Nanobody candidates against a dihydrofolate reductase family protein

The target is a dihydrofolate reductase family protein from a Geminicoccaceae bacterium, and the binder is a nanobody (VHH).

Target sequence: MNPRTTRFELLVVASADGFIGRRSGHNPSSWASPEEQHHFLASVDRADWSFMGRRTDEEAPREDRRRVIFSTSASGLDWCSPTRLRVDPRSTGIEAMIEAIGTRHPARNCLVLGGTRVHDWFLARALIDRVVLTIEPVRFGSGMPIVSNIGGEPDAVMRRLGFRRTDSRKLNAGGTRLETFEPAGSQRIDPDRSY

Starting nanobody, numbered sequentially along the chain: QVQLVESGGGLVQAGGSLRLSCGASGTNLGFLIAGWYRQASGKQRELVASITSYGATNYADSVKGRFTISRDNAKNTVYLQMNSLKPEDTAVYYCKAILYESFSLRDYWGQGTQVTVSS

Predicted starting complex, target first:
């Protein structure tokens, strides 16, 4: 097994009851706090590449950002621009994606953005090395979950998946919290191990 | 169509051991959550053990310390090592997995394998 040097960070904002939106297309810019939006933009600017679903890309198009876009209509490794790669996640593995984007820009620290189906793809393959989760003090009652088939409050969802919280802090007086999580099985992830 | 393939059931004396295995046929899929349920005659199906893609395990109280769930990531296979078996462990054991297949996570069940523990 060749070691993977790329690190993936899941960057997600959720309601207190565990939803990333009330419905598909409920963009966090319409409901997340200004402090979260600032944190999100700073994170995107620092990352090498961001992985996301087609709807996420279409709702906030940015030709100046490095993106890998999951789309079932993509044919192979489909470069839409020098910095935007479309890929069908049903037929393309993560190693091929990393190799392709690496020809254009280093891929050491990458973000995983929405939506739920992209989260599902990465989490089922144990590819997420760190979760950065903003919890807004709102409740949706129903909506798009952080990950399919595991519901509940965000901390509980992360613990049930096998993460442990490593930090928690307030972003504002209104009760927005930023929490970080890492896989609970190790203080240090061994890149030579296969999952 | 994805199928879960179970093996390892059978007849064993009390105090003995069995190892069940479960794998998905026809594809190299990720298991978000996989595990084992059992159903004794006339009873409801109950969770025995589960394991996530990140290795978090959950066990029924009745099997803690005796059963161990594990997974082989390279083979996408889940195992249940059952030690110190008791007659009350007699049941049909079903594999369940939540798999990413065809653009979504879906629940799959195996057909079940009989475990019989004699006195």
């Amino acid at each position: 097994m060749n070691p993977r040097t790329t690190r993936f960070e899941l960057l997600v904002v959720a309601s207190a009851d565990g939803f990333i939106g009330r419905r598909s297309g409920h963009n966090p810019s319409s409901w997340a706090s200004p402090e979260e939006q600032h944190h999100f933009l700073a994170s995107v600017d620092r990352a090498d590449w961001s992985f996301m679903g087609r709807r996420t890309d279409e709702e906030a198009p940015r030709e100046d950002r490095r993106r890998v876009i999951f789309s079932t209509s993509a044919s192979g490794l489909d470069w839409c621009s020098p910095t935007r790669l479309r890929v069908d996640p049903r037929s393309t593995g993560i190693e091929a994606m990393i190799e392709a984007i690496g020809t254009r820009h280093p891929a050491r620290n990458c973000l995983v953005l929405g939506g739920t189906r992209v989260h599902d793809w990465f989490l089922a393959r144990a590819l997420i090395d760190r979760v950065v989760l903003t919890i807004e003090p709102v409740r949706f009652g129903s909506g798009m979950p952080i990950v399919s088939n595991i519901g509940g409050e965000p901390d509980a969802v992360m613990r049930r998946l096998g993460f442990r919280r490593t930090d928690s802090r307030k972003l504002n007086a209104g009760g927005t919290r930023l929490e970080t999580f890492e896989p609970a099985g190790s203080q240090r992830i061994d890149p030579d191990r296969s999952y | 169509q994805v199928q879960l393939v179970e093996s390892g059931g059978g007849l064993v004396q009390a105090g003995g051991s069995l190892r069940l295995s479960c794998g998905a046929s026809g594809t190299n899929l990720g298991f978000l959550i996989a595990g084992w349920y059992r159903q004794a005659s006339g009873k409801q199906r109950e969770l025995v053990a589960s394991i996530t893609s990140y290795g978090a395990t959950n066990y029924a109280d009745s099997v803690k310390g005796r059963f161990t769930i594990s997974r082989d990531n390279a083979k996408n296979t889940v195992y249940l090592q059952m030690n110190s078996l008791k007659p009350e462990d007699t049941a049909v054991y079903y594999c369940k997995a939540i798999l990413y297949e065809s653009f979504s996570l879906r629940d799959y069940w195996g057909q079940g394998t009989q475990v019989t523990v004699s006195s």

Every structure and every statement about binding below comes from computation, not from experiment.

The first candidate carries A56V/F103L. In CDR2, A56 has only slight contact with the target's R160, L161 and G162, while in CDR3 F103 lies against the target's T72, P89, R90 and R117. The candidate is predicted to bind better than the starting design and becomes the running best, with both changes kept. V56 now rests on the target's G162 and A184, L103 keeps only R90, and the unchanged Y100 gains A124 and R125. Valine's extra bulk probably fills space that alanine leaves open, but the two changes are not separated.

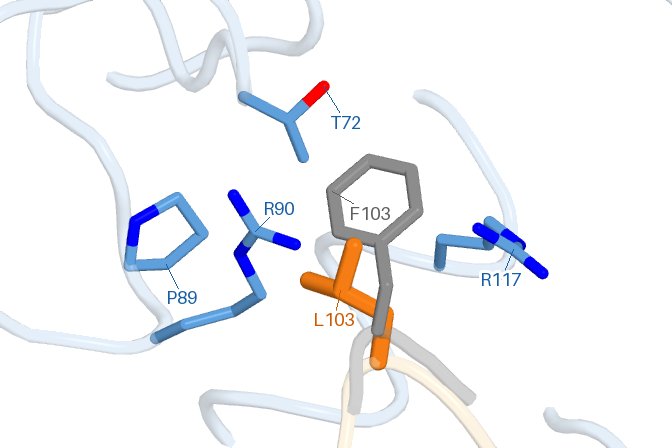
Close-up of F103L with the target's T72, P89, R90 and R117; the old side chain is gray, the new one orange and the target's residues blue. Only one of the repeated predictions is pictured each time, with dashes for its possible hydrogen bonds; the discussion ignores those that don't recur across predictions.

The next candidate is L105R. L105, in CDR3, sits against the target's D120 and S148. The change is predicted to bind far worse, so the running best stays. The whole pose shifts: R105 leaves both residues and instead contacts and hydrogen-bonds the target's N149. Replacing a greasy side chain with a charged one probably costs more than the new bond returns.

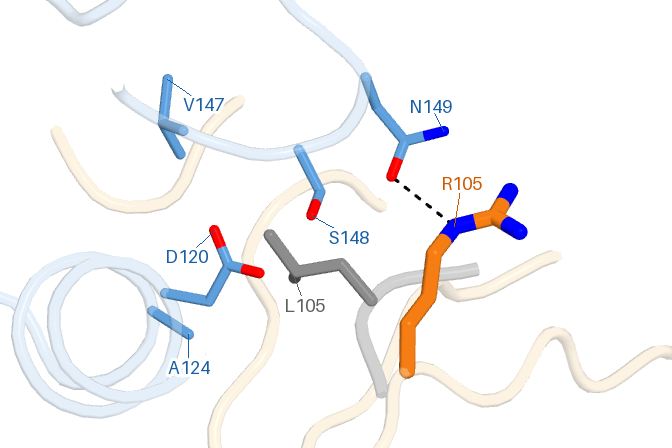
Close-up of L105R with the target's D120, A124, V147, S148 and N149.

F31S follows, in CDR1, where F31 has only a light contact with the target's A124. This candidate, too, is predicted to bind far worse than the running best, and the change is dropped. S31 keeps the same light contact with A124, so the contacts do not explain the size of the drop.

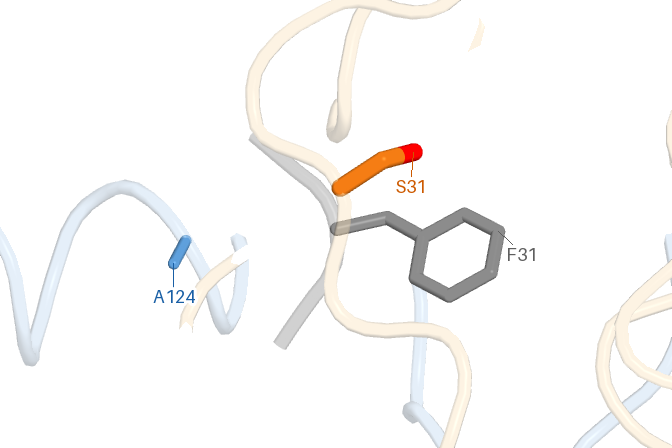
Close-up of F31S with the target's A124.

The next candidate joins G30T/L32A/I33R/L103F. G30 grazes the target's A124, L32 sits among L123, I150 and L161, I33 lies on R160, and L103 lies on R90. The prediction is far worse binding, and none of the four is kept. The model does not settle on a placement for this variant, so no new contacts can be read. R33 would bring a positive charge up to the target's positively charged R160, one plausible problem among the four changes.

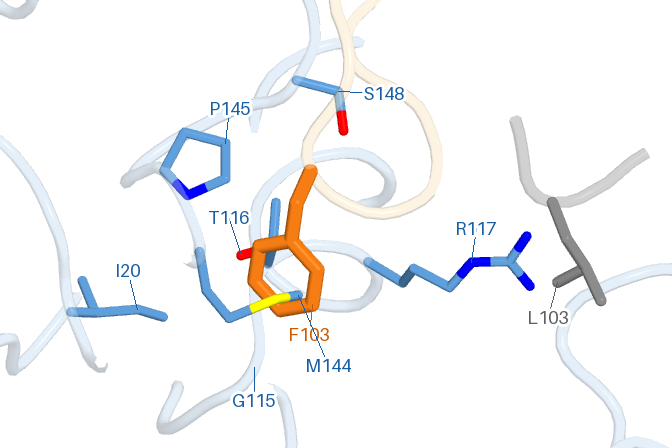
Close-up of L103F, laid onto the earlier design's pose, with the target's I20, G115, T116, R117, M144, P145 and S148.

L103A/D107F changes two CDR3 positions: L103 touches the target's R90, and D107 hydrogen-bonds to N149. Against the running best, this pair is predicted to bind far worse and is discarded. A103 still reaches R90, but F107 has no steady contact with the target. The backbone of L105 picks up a hydrogen bond to N149, while V56 loses A184 and Y100 loses A124. Phenylalanine cannot replace aspartate's side-chain hydrogen bond, which may be part of the cost.

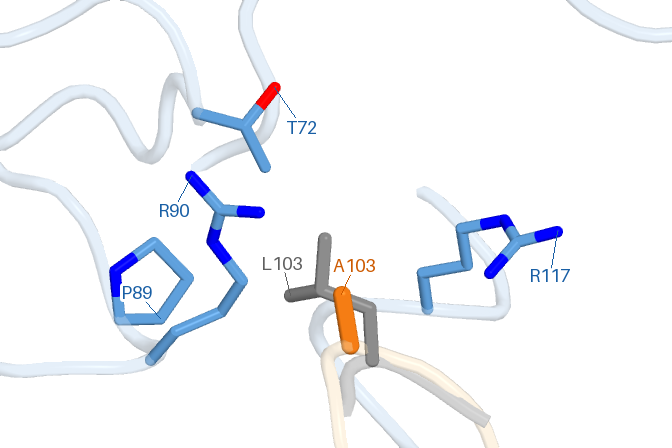
Close-up of L103A with the target's T72, P89, R90 and R117.

G30Y/L32R/I33F/L103V returns to four positions already described: G30 beside the target's A124, L32 among L123, I150 and L161, I33 on R160 and L103 on R90. It is predicted to bind far worse, leaving the running best unchanged. Again the modelled position is too uncertain to yield contacts. Arginine at 32 would put a charge among the target's hydrophobic L123, I150 and L161, a likely but unisolated fault.

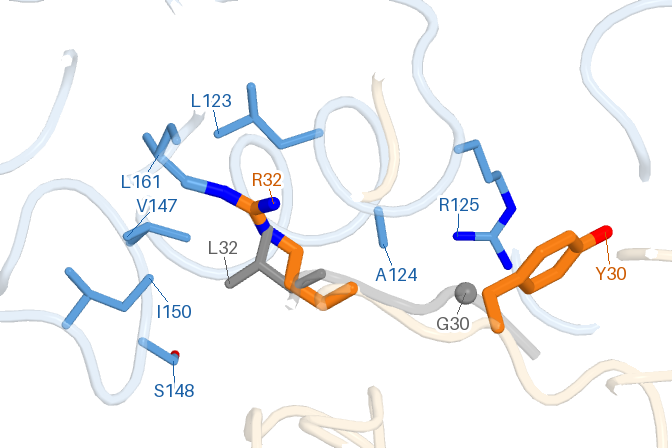
Close-up of L32R and G30Y with the target's L123, A124, R125, V147, S148, I150 and L161.

D107Y is a single change at the CDR3 aspartate whose side chain hydrogen-bonds to the target's N149. The candidate is predicted to bind worse, and D107 stays. Y107 lies against N149 and hydrogen-bonds to its backbone, and the backbone of L105 also bonds to N149. Contacts are gained rather than lost here, so they do not account for the result.

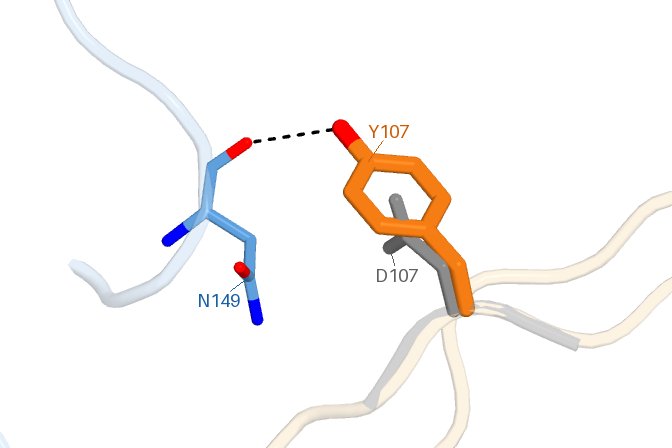
Close-up of D107Y with the target's N149.

S53N/Y54N/I98L/L105W spans CDR2 and CDR3. The side chain of S53 hydrogen-bonds to the backbone of the target's L123 and touches A124 and A126. Y54 lies against A126, I128, F163 and P183 and bonds to the backbone of I128; I98 meets I150, and L105 meets D120 and S148. The candidate is predicted to bind far worse than the running best, which stands. No dependable pose emerges. Asparagine at 54 would set a polar group among the target's I128, F163 and P183, perhaps unfavorably, though the four changes cannot be told apart.

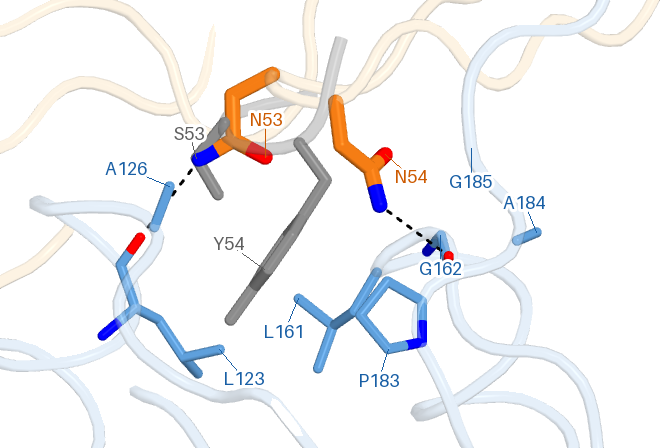
Close-up of Y54N and S53N with the target's L123, A126, L161, G162, P183, A184 and G185.

In I51V/V56I/L103A/L105F, I51 has no steady target contact, V56 rests on the target's G162 and A184, L103 on R90, and L105 on D120 and S148. Far worse binding is predicted, and all four changes are dropped. I56 keeps both of its neighbors, while A103 trades R90 for faint contact with R117 and D120. F105 gains L123, A124 and V147, plus backbone hydrogen bonds to S148 and N149, but the pose shifts. Phenylalanine's larger ring may force that movement, and the added contacts do not rescue the prediction.

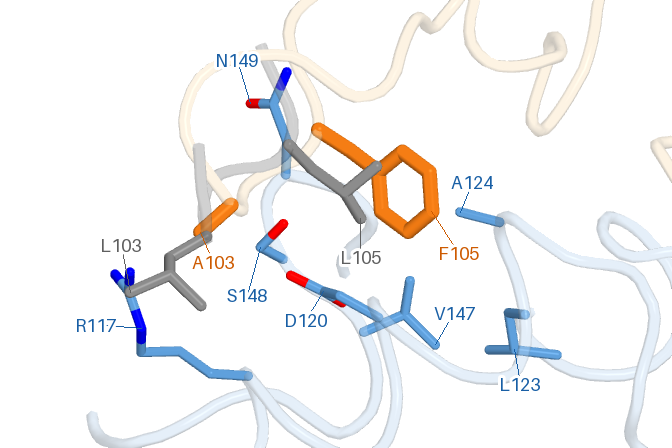
Close-up of L105F and L103A with the target's R117, D120, L123, A124, V147, S148 and N149.

F31I/L32M/S53Y/I98F alters F31 beside the target's A124, L32 among L123, I150 and L161, S53 at L123, A124 and A126, and I98 on I150. This combination is predicted to bind far worse, and the running best is retained. The modelled complex is not reliable enough to show where the new side chains go. Tyrosine is much larger than serine and may not fit at 53, but that remains a guess within a set of four.

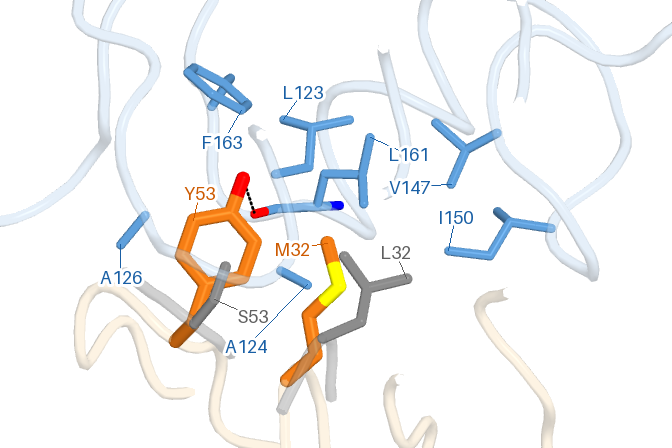
Close-up of S53Y and L32M with the target's L123, A124, A126, V147, I150, L161 and F163.

Y100L is another single change in CDR3, where Y100 touches the target's D120, W121, A124 and R125. It is predicted to bind better, and L100 joins the running best alongside V56 and L103. L100 keeps D120, W121 and A124 but gives up R125; elsewhere L32 gains A124 and L103 gains P89. A smaller, wholly nonpolar side chain probably suits the ground beside W121 and A124.

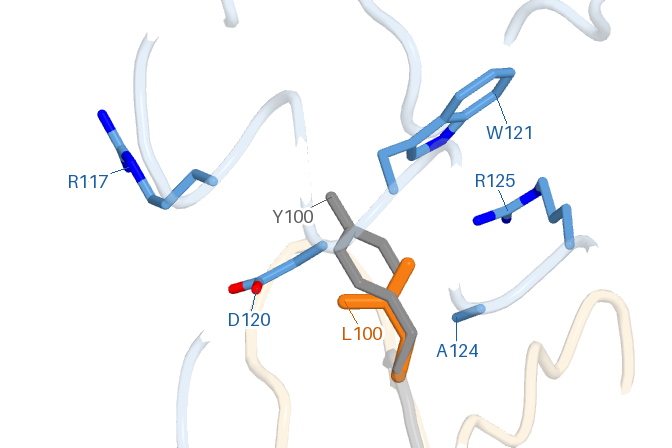
Close-up of Y100L with the target's R117, D120, W121, A124 and R125.

F31R/I51W/T52V/Y54F comes next. F31 brushes the target's A124, I51 has no steady contact, T52 lies on L161, and Y54 covers A126, I128, F163 and P183 while bonding to the backbone of I128. Measured against the new running best, the candidate is predicted to bind far worse and is set aside. Its placement on the target is unresolved. Tryptophan is far bulkier than isoleucine and may disturb CDR2 from within, though no one change can be blamed.

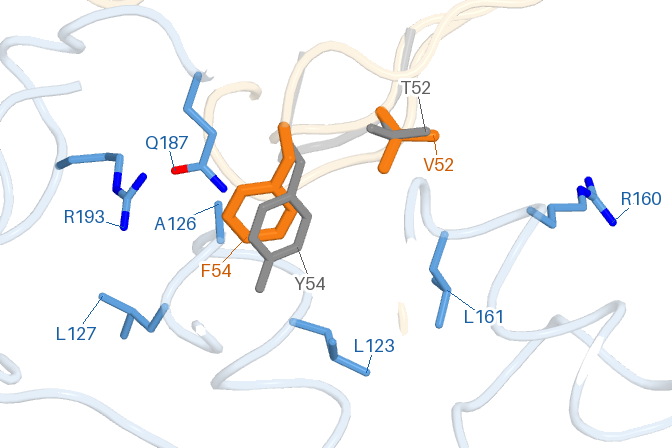
Close-up of Y54F and T52V, laid onto the earlier design's pose, with the target's L123, A126, L127, R160, L161, Q187 and R193.

L100I revisits the position where L100 touches the target's D120, W121 and A124. It is predicted to bind worse, so leucine stays. I100 holds the same three residues and adds a backbone hydrogen bond to R125, yet the pose shifts: L32 loses I150 and L161, and T52 loses L161. Isoleucine branches closer to the backbone than leucine does, and that difference in shape may be enough to move the loop.

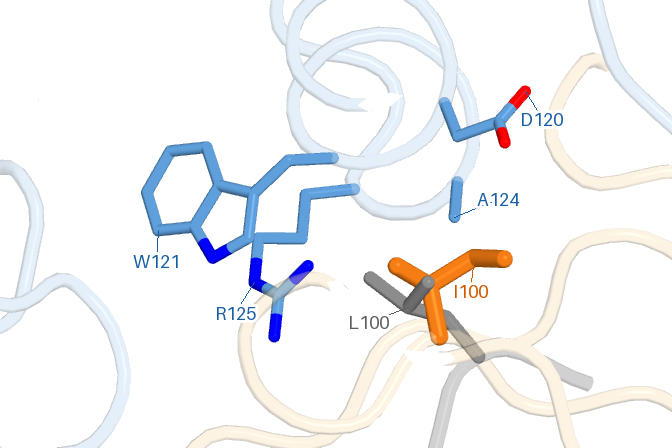
Close-up of L100I with the target's D120, W121, A124 and R125.

S53A/L99I/S104D/R106N touches one CDR2 and three CDR3 positions. S53 hydrogen-bonds to the backbone of the target's L123 and lies against A124 and A126; L99 and S104 have no steady contact, and R106 only skims N149. The candidate is predicted to bind better, and all four changes enter the running best. A53 keeps A126 alone, I99 still has no steady contact, N106 still skims N149, and D104 forms a salt bridge with R117. That pairing of opposite charges is the clearest gain and may outweigh the hydrogen bond lost at 53, but the changes were not tested apart.

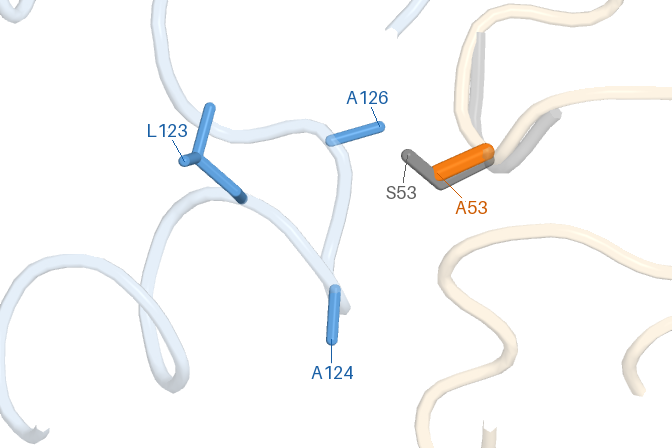
Close-up of S53A with the target's L123, A124 and A126.

G30P/I33L/S102N/L105Y alters G30 near the target's A124, I33 on R160, S102 on R90, and L105 on D120 and S148. It is predicted to bind far worse than the running best, and nothing is carried forward. The model gives no trustworthy position for the variant. Proline is much more rigid than glycine and may constrain CDR1, one possibility among four.

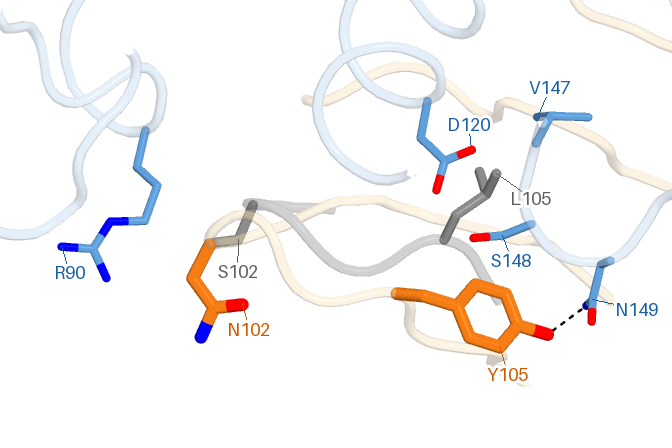
Close-up of L105Y and S102N with the target's R90, D120, V147, S148 and N149.

In Y54F/L100F/S102H/N106L, Y54 covers the target's A126, I128, F163, P183 and I189 and bonds to the backbone of I128. L100 meets D120, W121 and A124, S102 meets R90, and N106 skims N149. The set is predicted to bind far worse, and the running best holds. F54 keeps most of its neighbors without the side-chain hydrogen bond, F100 adds R125, H102 loses R90, and L106 still skims N149. The larger ring at 100 may fit less well than leucine, but the contacts do not single out a cause.

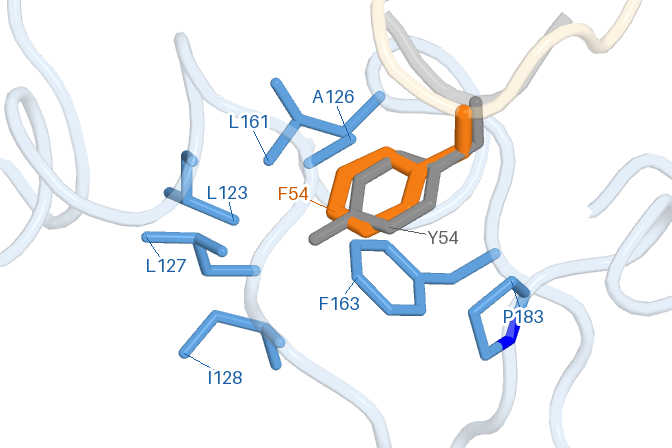
Close-up of Y54F with the target's L123, A126, L127, I128, L161, F163 and P183.

Y54V/V56H pairs two CDR2 positions: Y54, with the broad contacts just described, and V56, which rests on the target's G162 and A184. The candidate is predicted to bind about as well as the running best, which therefore stays. V54 keeps F163 and P183, gains G162 and loses the hydrogen bond; H56 keeps only G162. T52 now hydrogen-bonds to the backbone of L161, which may offset part of the loss.

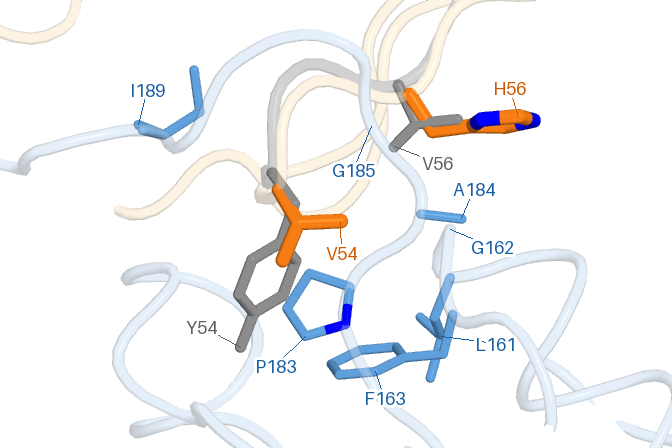
Close-up of Y54V and V56H with the target's L161, G162, F163, P183, A184, G185 and I189.

V56S/E101P changes V56, on the target's G162 and A184, and E101, a CDR3 residue without steady contact. It is predicted to bind far worse, and neither change is kept. S56 hydrogen-bonds to the backbone of R160, P101 lightly meets P89, R90 and R125, and the pose shifts, with L32 losing I150 and L161. Proline's rigidity may reshape CDR3, though the small, polar serine could contribute as well.

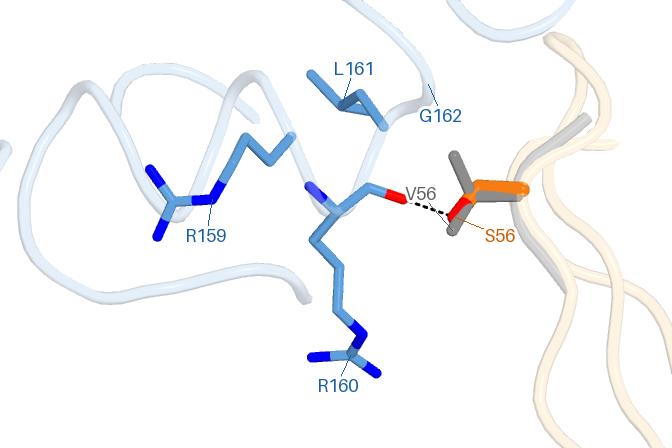
Close-up of V56S, the old binder laid onto the new pose, with the target's R159, R160, L161 and G162.

The overall best is therefore the candidate that introduced S53A/L99I/S104D/R106N, which also carries A56V, F103L and Y100L. It is predicted to bind far better than the starting design.

Best design: QVQLVESGGGLVQAGGSLRLSCGASGTNLGFLIAGWYRQASGKQRELVASITAYGVTNYADSVKGRFTISRDNAKNTVYLQMNSLKPEDTAVYYCKAIILESLDLNDYWGQGTQVTVSS

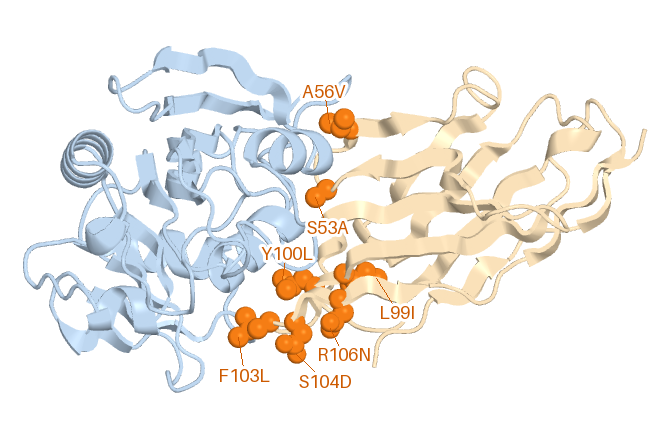
The whole final complex, with the target pale blue, the binder pale orange and the side chains that differ from the start shown as orange spheres.

The predictions favor a binder with a mostly hydrophobic core and a few well-placed polar contacts. The firmest evidence comes from single changes. Position 100 wants leucine against the target's D120, W121 and A124: tyrosine and isoleucine are both predicted to be weaker. Position 105 should not carry arginine; its leucine also outlasts tryptophan, phenylalanine and tyrosine, though only in mixed sets. Aspartate at 107, facing N149, is preferred to tyrosine, and phenylalanine at 31 to serine, for reasons the contacts leave unclear.

Other lessons are more tentative. In CDR1, L32 among the target's L123, A124, I150 and L161, and I33 on R160, are best left hydrophobic, since every set that alters them fares far worse. In CDR2, a small residue suits 53, and valine suits 56 beside G162 and A184. Y54 covers a broad patch, yet its hydrogen bond seems dispensable, because Y54V/V56H makes little difference. In CDR3, leucine at 103 near P89 and R90 is a reasonable choice, and an acidic residue at 104 can pair with R117. Positive charge near the target's R160 deserves caution; the binder's own K96 already lies close to it and remains untested. Above all, more contacts do not guarantee a better prediction, and changes that shift the whole pose fare poorly here.